The binder covered a surface of the thermostable hemolysin from Acinetobacter sp. WCHAc010034 made of an exposed β-strand, the polar loop that follows it, and neighboring helices bearing aromatic and aliphatic side chains. All structures and outcomes described here were predicted by a model, and none was measured in an experiment.

The target sequence was: MRAESFISDKYKEIHNASLSEFFSTLFAGYTENGMQVAIGMETLSGKDAFLEQYLETPVQVSLEKFTQSKVSRDKLVEIGNLASLNIENAKLMVAFLVFHLSRQKVEWAVCTGTVAVRYVLQQMRLHFHVIDKADPNALGAAQKQWGNYYQQKPLVLAINVAEALAVTQEIYDSNF

The starting design, a 71-residue minibinder, was: MSERERIRRSVRRIKRIAEADPDAAPDSEPDEPGRRLAVFARVKDRIEPVALVIDLTNGRLRILTAEELER

Predicted complex (target, then binder):
Amino acid sequence: MRAESFISDKYKEIHNASLSEFFSTLFAGYTENGMQVAIGMETLSGKDAFLEQYLETPVQVSLEKFTQSKVSRDKLVEIGNLASLNIENAKLMVAFLVFHLSRQKVEWAVCTGTVAVRYVLQQMRLHFHVIDKADPNALGAAQKQWGNYYQQKPLVLAINVAEALAVTQEIYDSNF
Amino acid sequence: MSERERIRRSVRRIKRIAEADPDAAPDSEPDEPGRRLAVFARVKDRIEPVALVIDLTNGRLRILTAEELER
Repeated sequence: MRAESFISDKYKEIHNASLSEFFSTLFAGYTENGMQVAIGMETLSGKDAFLEQYLETPVQVSLEKFTQSKVSRDKLVEIGNLASLNIENAKLMVAFLVFHLSRQKVEWAVCTGTVAVRYVLQQMRLHFHVIDKADPNALGAAQKQWGNYYQQKPLVLAINVAEALAVTQEIYDSNF
Repeated sequence: MSERERIRRSVRRIKRIAEADPDAAPDSEPDEPGRRLAVFARVKDRIEPVALVIDLTNGRLRILTAEELER
């Protein structure tokens, strides 16, 4: 099964949404029972973020309020397209992603997070900043393809990768 | 069987599943929370192994990168 099909099937099941576009990098987590979780990532160097359509300014302007310093888009990723068969595999994928982004020298991950996504982050004790609401009116007619997604009260979130790694590395075991 | 050998066997099985033709592979089924996730990245028309994430059941995780798995 392709990651796009896995994600679109899950979004149809959960949100009655008909997704046709995906982020340029898709991570897929497998067990012996096949694909269990997928998540998308987009680097923001030279690109607009999908979530910036909810914002009045570029996302780095919002992040600079938290850091009190300049933020480069070369150090930013947008995360989305999360689909998982269960919450525990979603947590493993998020832990992997924090590790991966840190190794790639990413400083901030930004995403549109539903109540369910925020619950996963909270269960993992990962701090996130709320930048704004994700108002469906920003999409105009395109909001129809999202079904009831906005009833899940999505927010535009920012996660500092170094802060997240400090939390998740407490549960990492050194390889022997 | 040593823990390392058990890990290698699990990795080989998961790699075969992930490397099978994605369009021909069986549909994914819901599973009990997995103790291992083999993570692959898809960029355009390429799929590459990235890491194995292992839930050690003591509240700890182990992440083995693709480089660490190749030996």

In the starting model, the binder's first strand paired with target L26, A28 and Y30 through backbone hydrogen bonds. Its second strand lay against target L92 and F96, and its third paired with target I171 and D173. Each variant carried one or more replacements in the current lead, the best binder design up to that point.

The first variant, L56M in the second strand, left predicted binding essentially unchanged. Leucine had rested against target D173, whereas the more flexible methionine found no steady partner. That contact appeared to matter little, and the starting design remained the current lead.

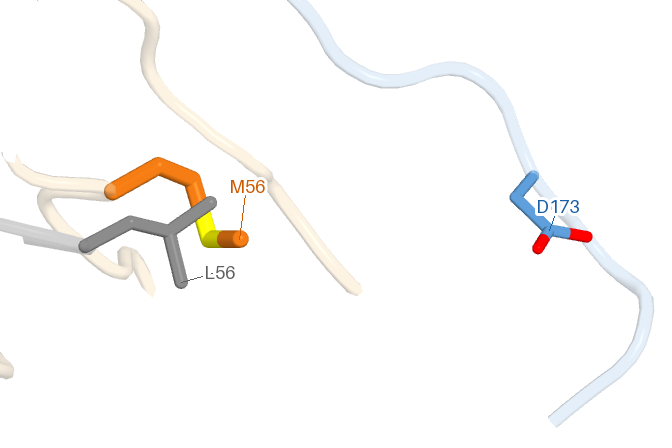
L56M is shown beside target D173, with the old side chain in gray, the new one in orange and the target residue in blue. Each close-up shows one of several predicted models, with close polar atoms joined by dashes; some don't hold up in repeat predictions, and the text doesn't count them.

E3F, in the first helix, was computed to be neutral. Glutamate had touched target F176, but phenylalanine made no lasting contact there or elsewhere. Placing one aromatic residue near another was not enough to make them pack, and the replacement was dropped.

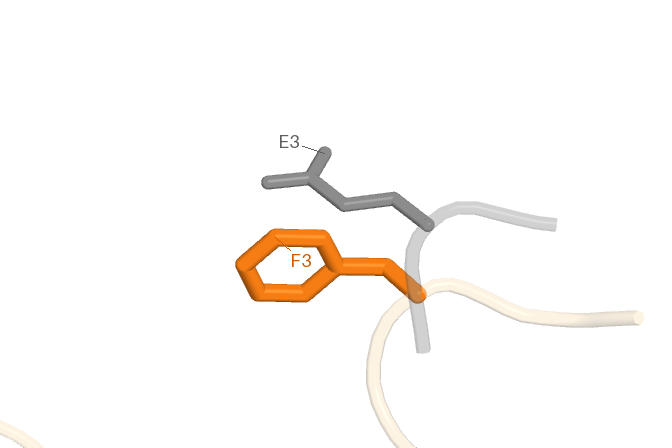
E3F is shown with no target residue close enough to be drawn.

The variant I14V/R36S/D55V was a better predicted binder and became the current lead. In the second strand, D55 had only grazed target L92, while valine packed against it. Exchanging a carboxylate for a nonpolar group beside leucine plausibly helped, because burying a charge is costly. In the first helix, the shorter V14 lost isoleucine's contacts with target Y30 and T31, and loop position 36 stayed at the fringe of those same residues. Since the replacements came together, none could be credited alone.

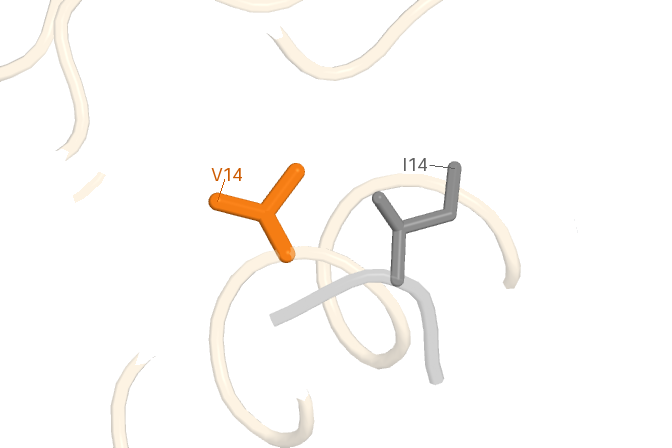
I14V is shown without target residues, none being within drawing distance.

The loop replacement A25L made no appreciable difference to predicted binding. Leucine preserved the backbone hydrogen bond with target M1 and added packing against target Y30. The extra contact brought no evident benefit, so alanine stayed.

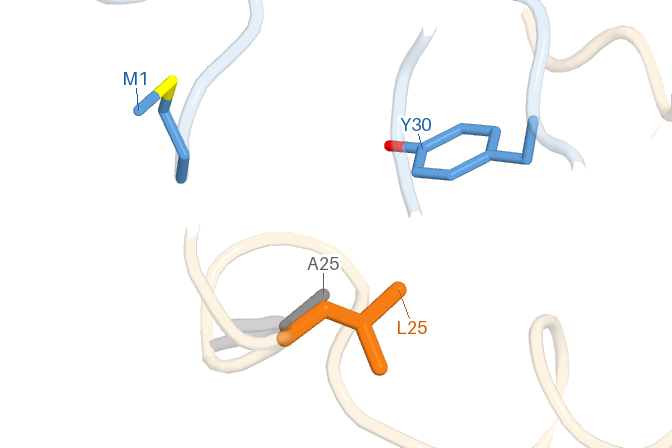
A25L is shown with target M1 and Y30.

A38V, in the first strand, was computed to be unfavorable. The backbone hydrogen bond with target Y30 survived, but binder P33, V55 and L56 lost their respective contacts with target E88, L92 and D173. A larger side chain at this position may have shifted how the sheet sat on the target, loosening contacts some distance away. The variant was set aside.

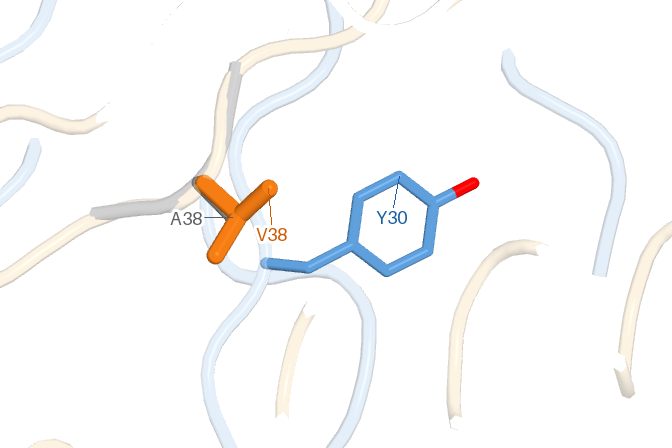
A38V is shown with target Y30.

Combining S28A/D31S/A38L gave a poorer predicted binder, which was also discarded. In the binder's long loop, A28 still touched target M35 but lacked the hydroxyl that had bonded to its backbone. S31 gave up aspartate's hydrogen bonds to target T31 and N33, bonding with target Q36 and N86 in the new model. L38 retained the strand pairing with target Y30. The result agreed with a preference for a small residue at position 38, although the loop replacements could also have been responsible.

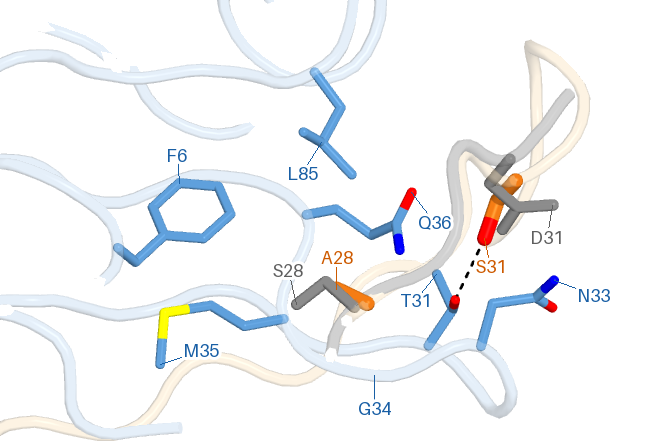
D31S and S28A are shown among target residues including T31, N33, M35 and Q36.

E29I/V39S/R62L was computed to be strongly unfavorable and was not kept. The model could not place this variant reliably, so only the former contacts offered clues. Binder V39, in the first strand, had nestled among target F27, M93 and F96, a nonpolar setting ill suited to serine's hydroxyl. Loop residue E29 had bonded through its backbone to target N33 and Q36, and third-strand R62 had only brushed target F176. Loss of the valine's packing was a reasonable explanation, but it was not tested separately.

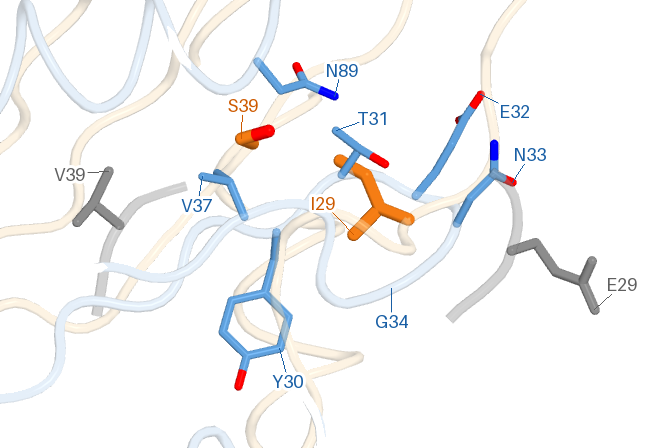
V39S and E29I are overlaid on the earlier design's pose, near target residues including Y30, N33, V37 and N89.

With P30D, predicted binding stayed about level. The loop proline had made only glancing contact with target N33, Q36 and L85, and aspartate held no steady contact. This side chain seemed peripheral to the interface, and the current lead was retained.

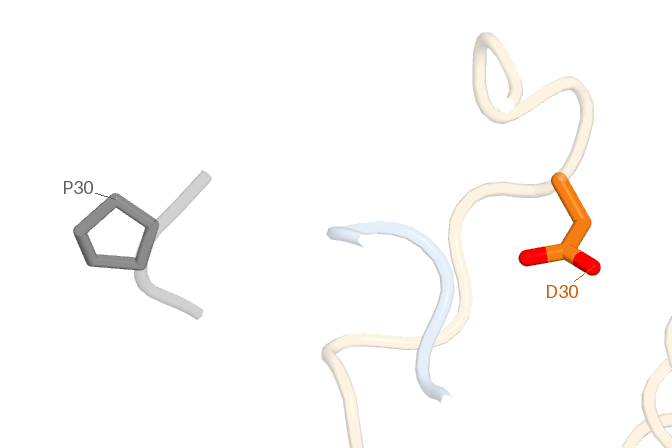
P30D is shown with no target residue near enough to appear.

The variant D23M/S28D/V50N was a far poorer predicted binder and was abandoned. No dependable model of its complex emerged. In the current lead, loop residue D23 had formed a salt bridge with target R2, S28 had bonded to the backbone of target M35, and second-strand V50 had leaned on target F96. Methionine removed the charge, aspartate could not donate a hydrogen bond as serine can, and asparagine put a polar amide where a nonpolar group had met the ring. Any or all of these could have contributed.

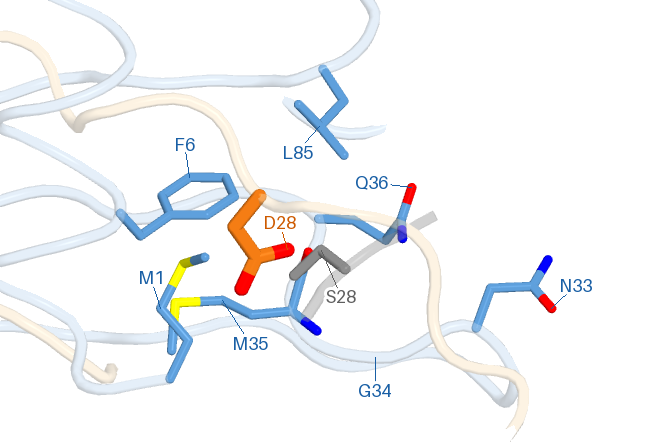
S28D is overlaid on the earlier design's pose, near target residues including N33, G34, M35 and Q36.

D31Y was computed to be unfavorable. The loop aspartate had made hydrogen bonds to target T31 and N33 and, through its backbone, to target Q36. Tyrosine lost these and merely skimmed target E88 and K91, while binder P33 lost its contact with target E88. The bulky ring probably fitted this polar site badly, and aspartate was kept.

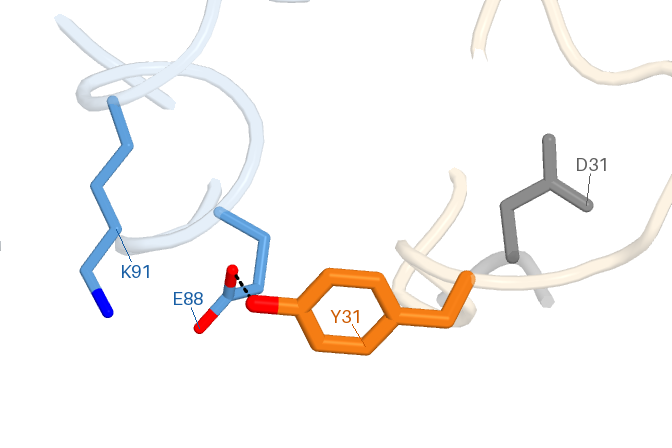
D31Y is shown with target E88 and K91.

D27Y, in the same loop, was computed to be favorable. Aspartate had lain against target M1, whereas tyrosine packed against target E32. A ring can cover the aliphatic part of a glutamate, and removing a negative charge near that acidic residue may also have helped. Whatever the mechanism, the gain belonged to this single replacement, which joined I14V/R36S/D55V in the current lead.

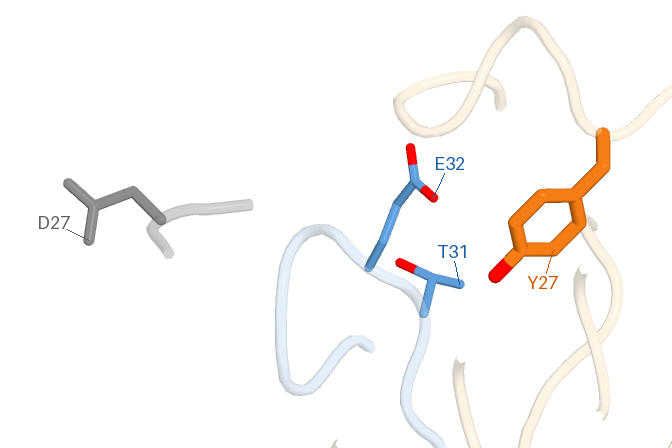
D27Y is shown with target T31 and E32.

In the first helix, I7W produced a much poorer predicted binder. Isoleucine had packed against target Y30. Tryptophan reached target Y30, T31 and E32 and added a hydrogen bond to the Y30 backbone, but binder V11 lost its contacts with those same residues. The large indole apparently displaced its neighbor and altered the seating of the helix. New contacts also appeared elsewhere, so the size of the loss was not fully explained. Isoleucine was retained.

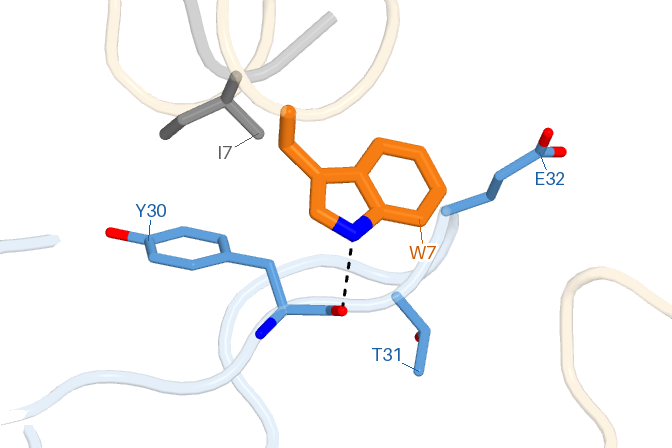
I7W is shown with target Y30, T31 and E32.

The first-strand variant F40L was a better predicted binder and became the current lead. Both phenylalanine and leucine formed a backbone hydrogen bond with target A28 and packed against target Y30, so the contacts did not account for the gain. The smaller side chain may simply have fitted more easily beside the tyrosine.

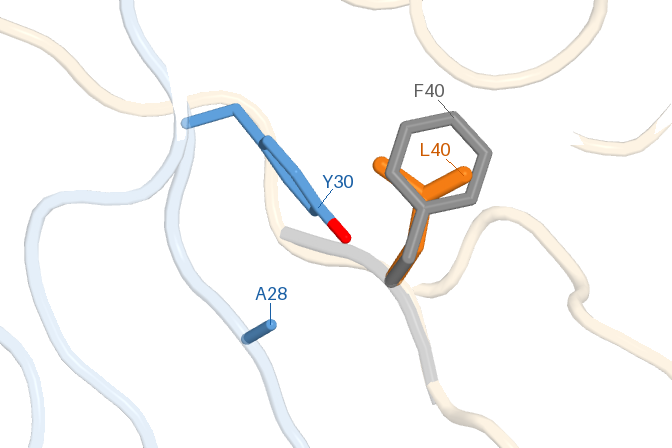
F40L is shown with target A28 and Y30.

D31N had little effect on predicted binding and was not adopted. Aspartate's hydrogen bond to target N33 gave way to a faint contact with the same residue. In this lead, neither that bond nor the charge seemed essential, suggesting that tyrosine's earlier penalty owed something to its size.

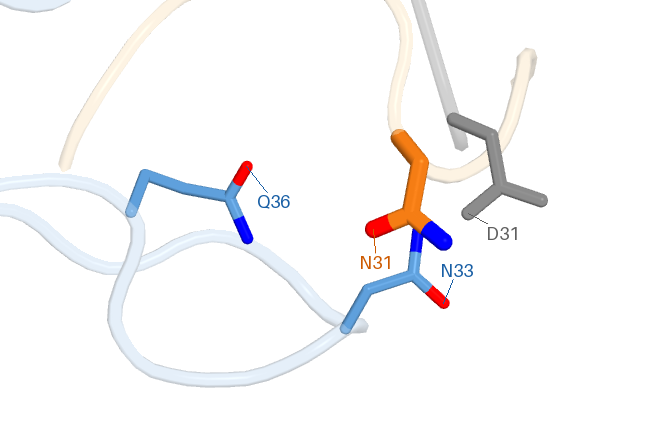
D31N is shown with target N33 and Q36.

P30H/D31S/L61M was computed to be about equivalent to the current lead, which stayed in place. Neither H30 nor S31 held a steady contact, and the loop lost hydrogen bonds from position 31 to target N33 and from G34 to target N89. In the third strand, M61 kept the backbone pairing with target I171 and D173 and extended its packing beyond target L92 to A95, I171 and Y172. Gains in the strand may have offset losses in the loop, or each change may have mattered little.

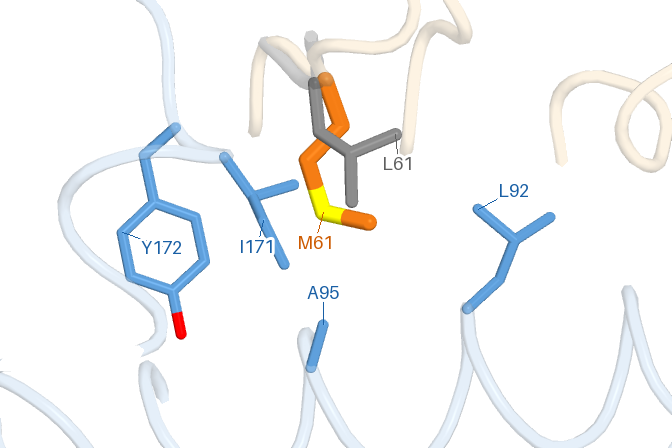
L61M is shown with target L92, A95, I171 and Y172.

The best design overall carried I14V/D27Y/R36S/F40L/D55V. It was a far better predicted binder than the starting design, and its interface was modelled with confidence.

Its sequence was: MSERERIRRSVRRVKRIAEADPDAAPYSEPDEPGRSLAVLARVKDRIEPVALVIVLTNGRLRILTAEELER

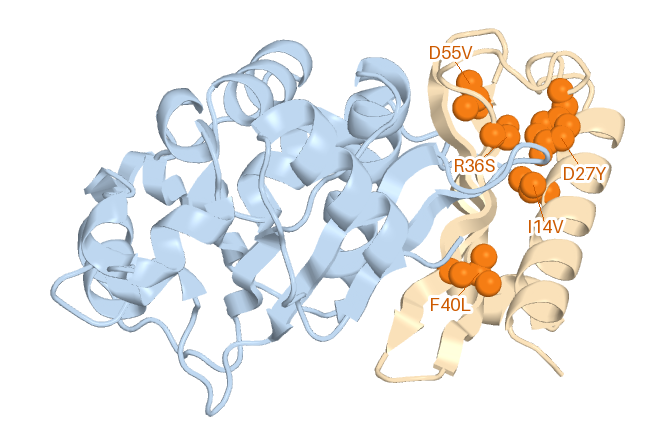
The final complex is shown with the target in pale blue, the binder in pale orange and the side chains that differ from the start as orange spheres.

The predictions favored a binder that paired backbones with this target in two places: binder positions 38, 40 and 42 with target Y30, A28 and L26, and binder position 61 with target I171 and D173. Around these bonds, compact nonpolar side chains covered the target's hydrophobic surface. Binder V39, A41, V50, A51 and V53 met target F27 or F96, binder L37, V55 and L61 met target L92, and binder I63 met target F99 and Y172. In the final model, salt bridges also joined binder K15, R42, R62 and E67 to target E32, E4, D173 and R103, respectively, although none was tested alone.

Near target Y30 and E32, the predictions preferred alanine at binder position 38, leucine over phenylalanine at 40, isoleucine over tryptophan at 7, and tyrosine over aspartate at 27. Small polar residues were tolerated at position 31. The clearest thing to avoid was added bulk at positions 7, 31 and 38, even where it created new contacts. Polar replacements at positions 39 and 50 also looked risky, though that evidence came only from variants with several changes.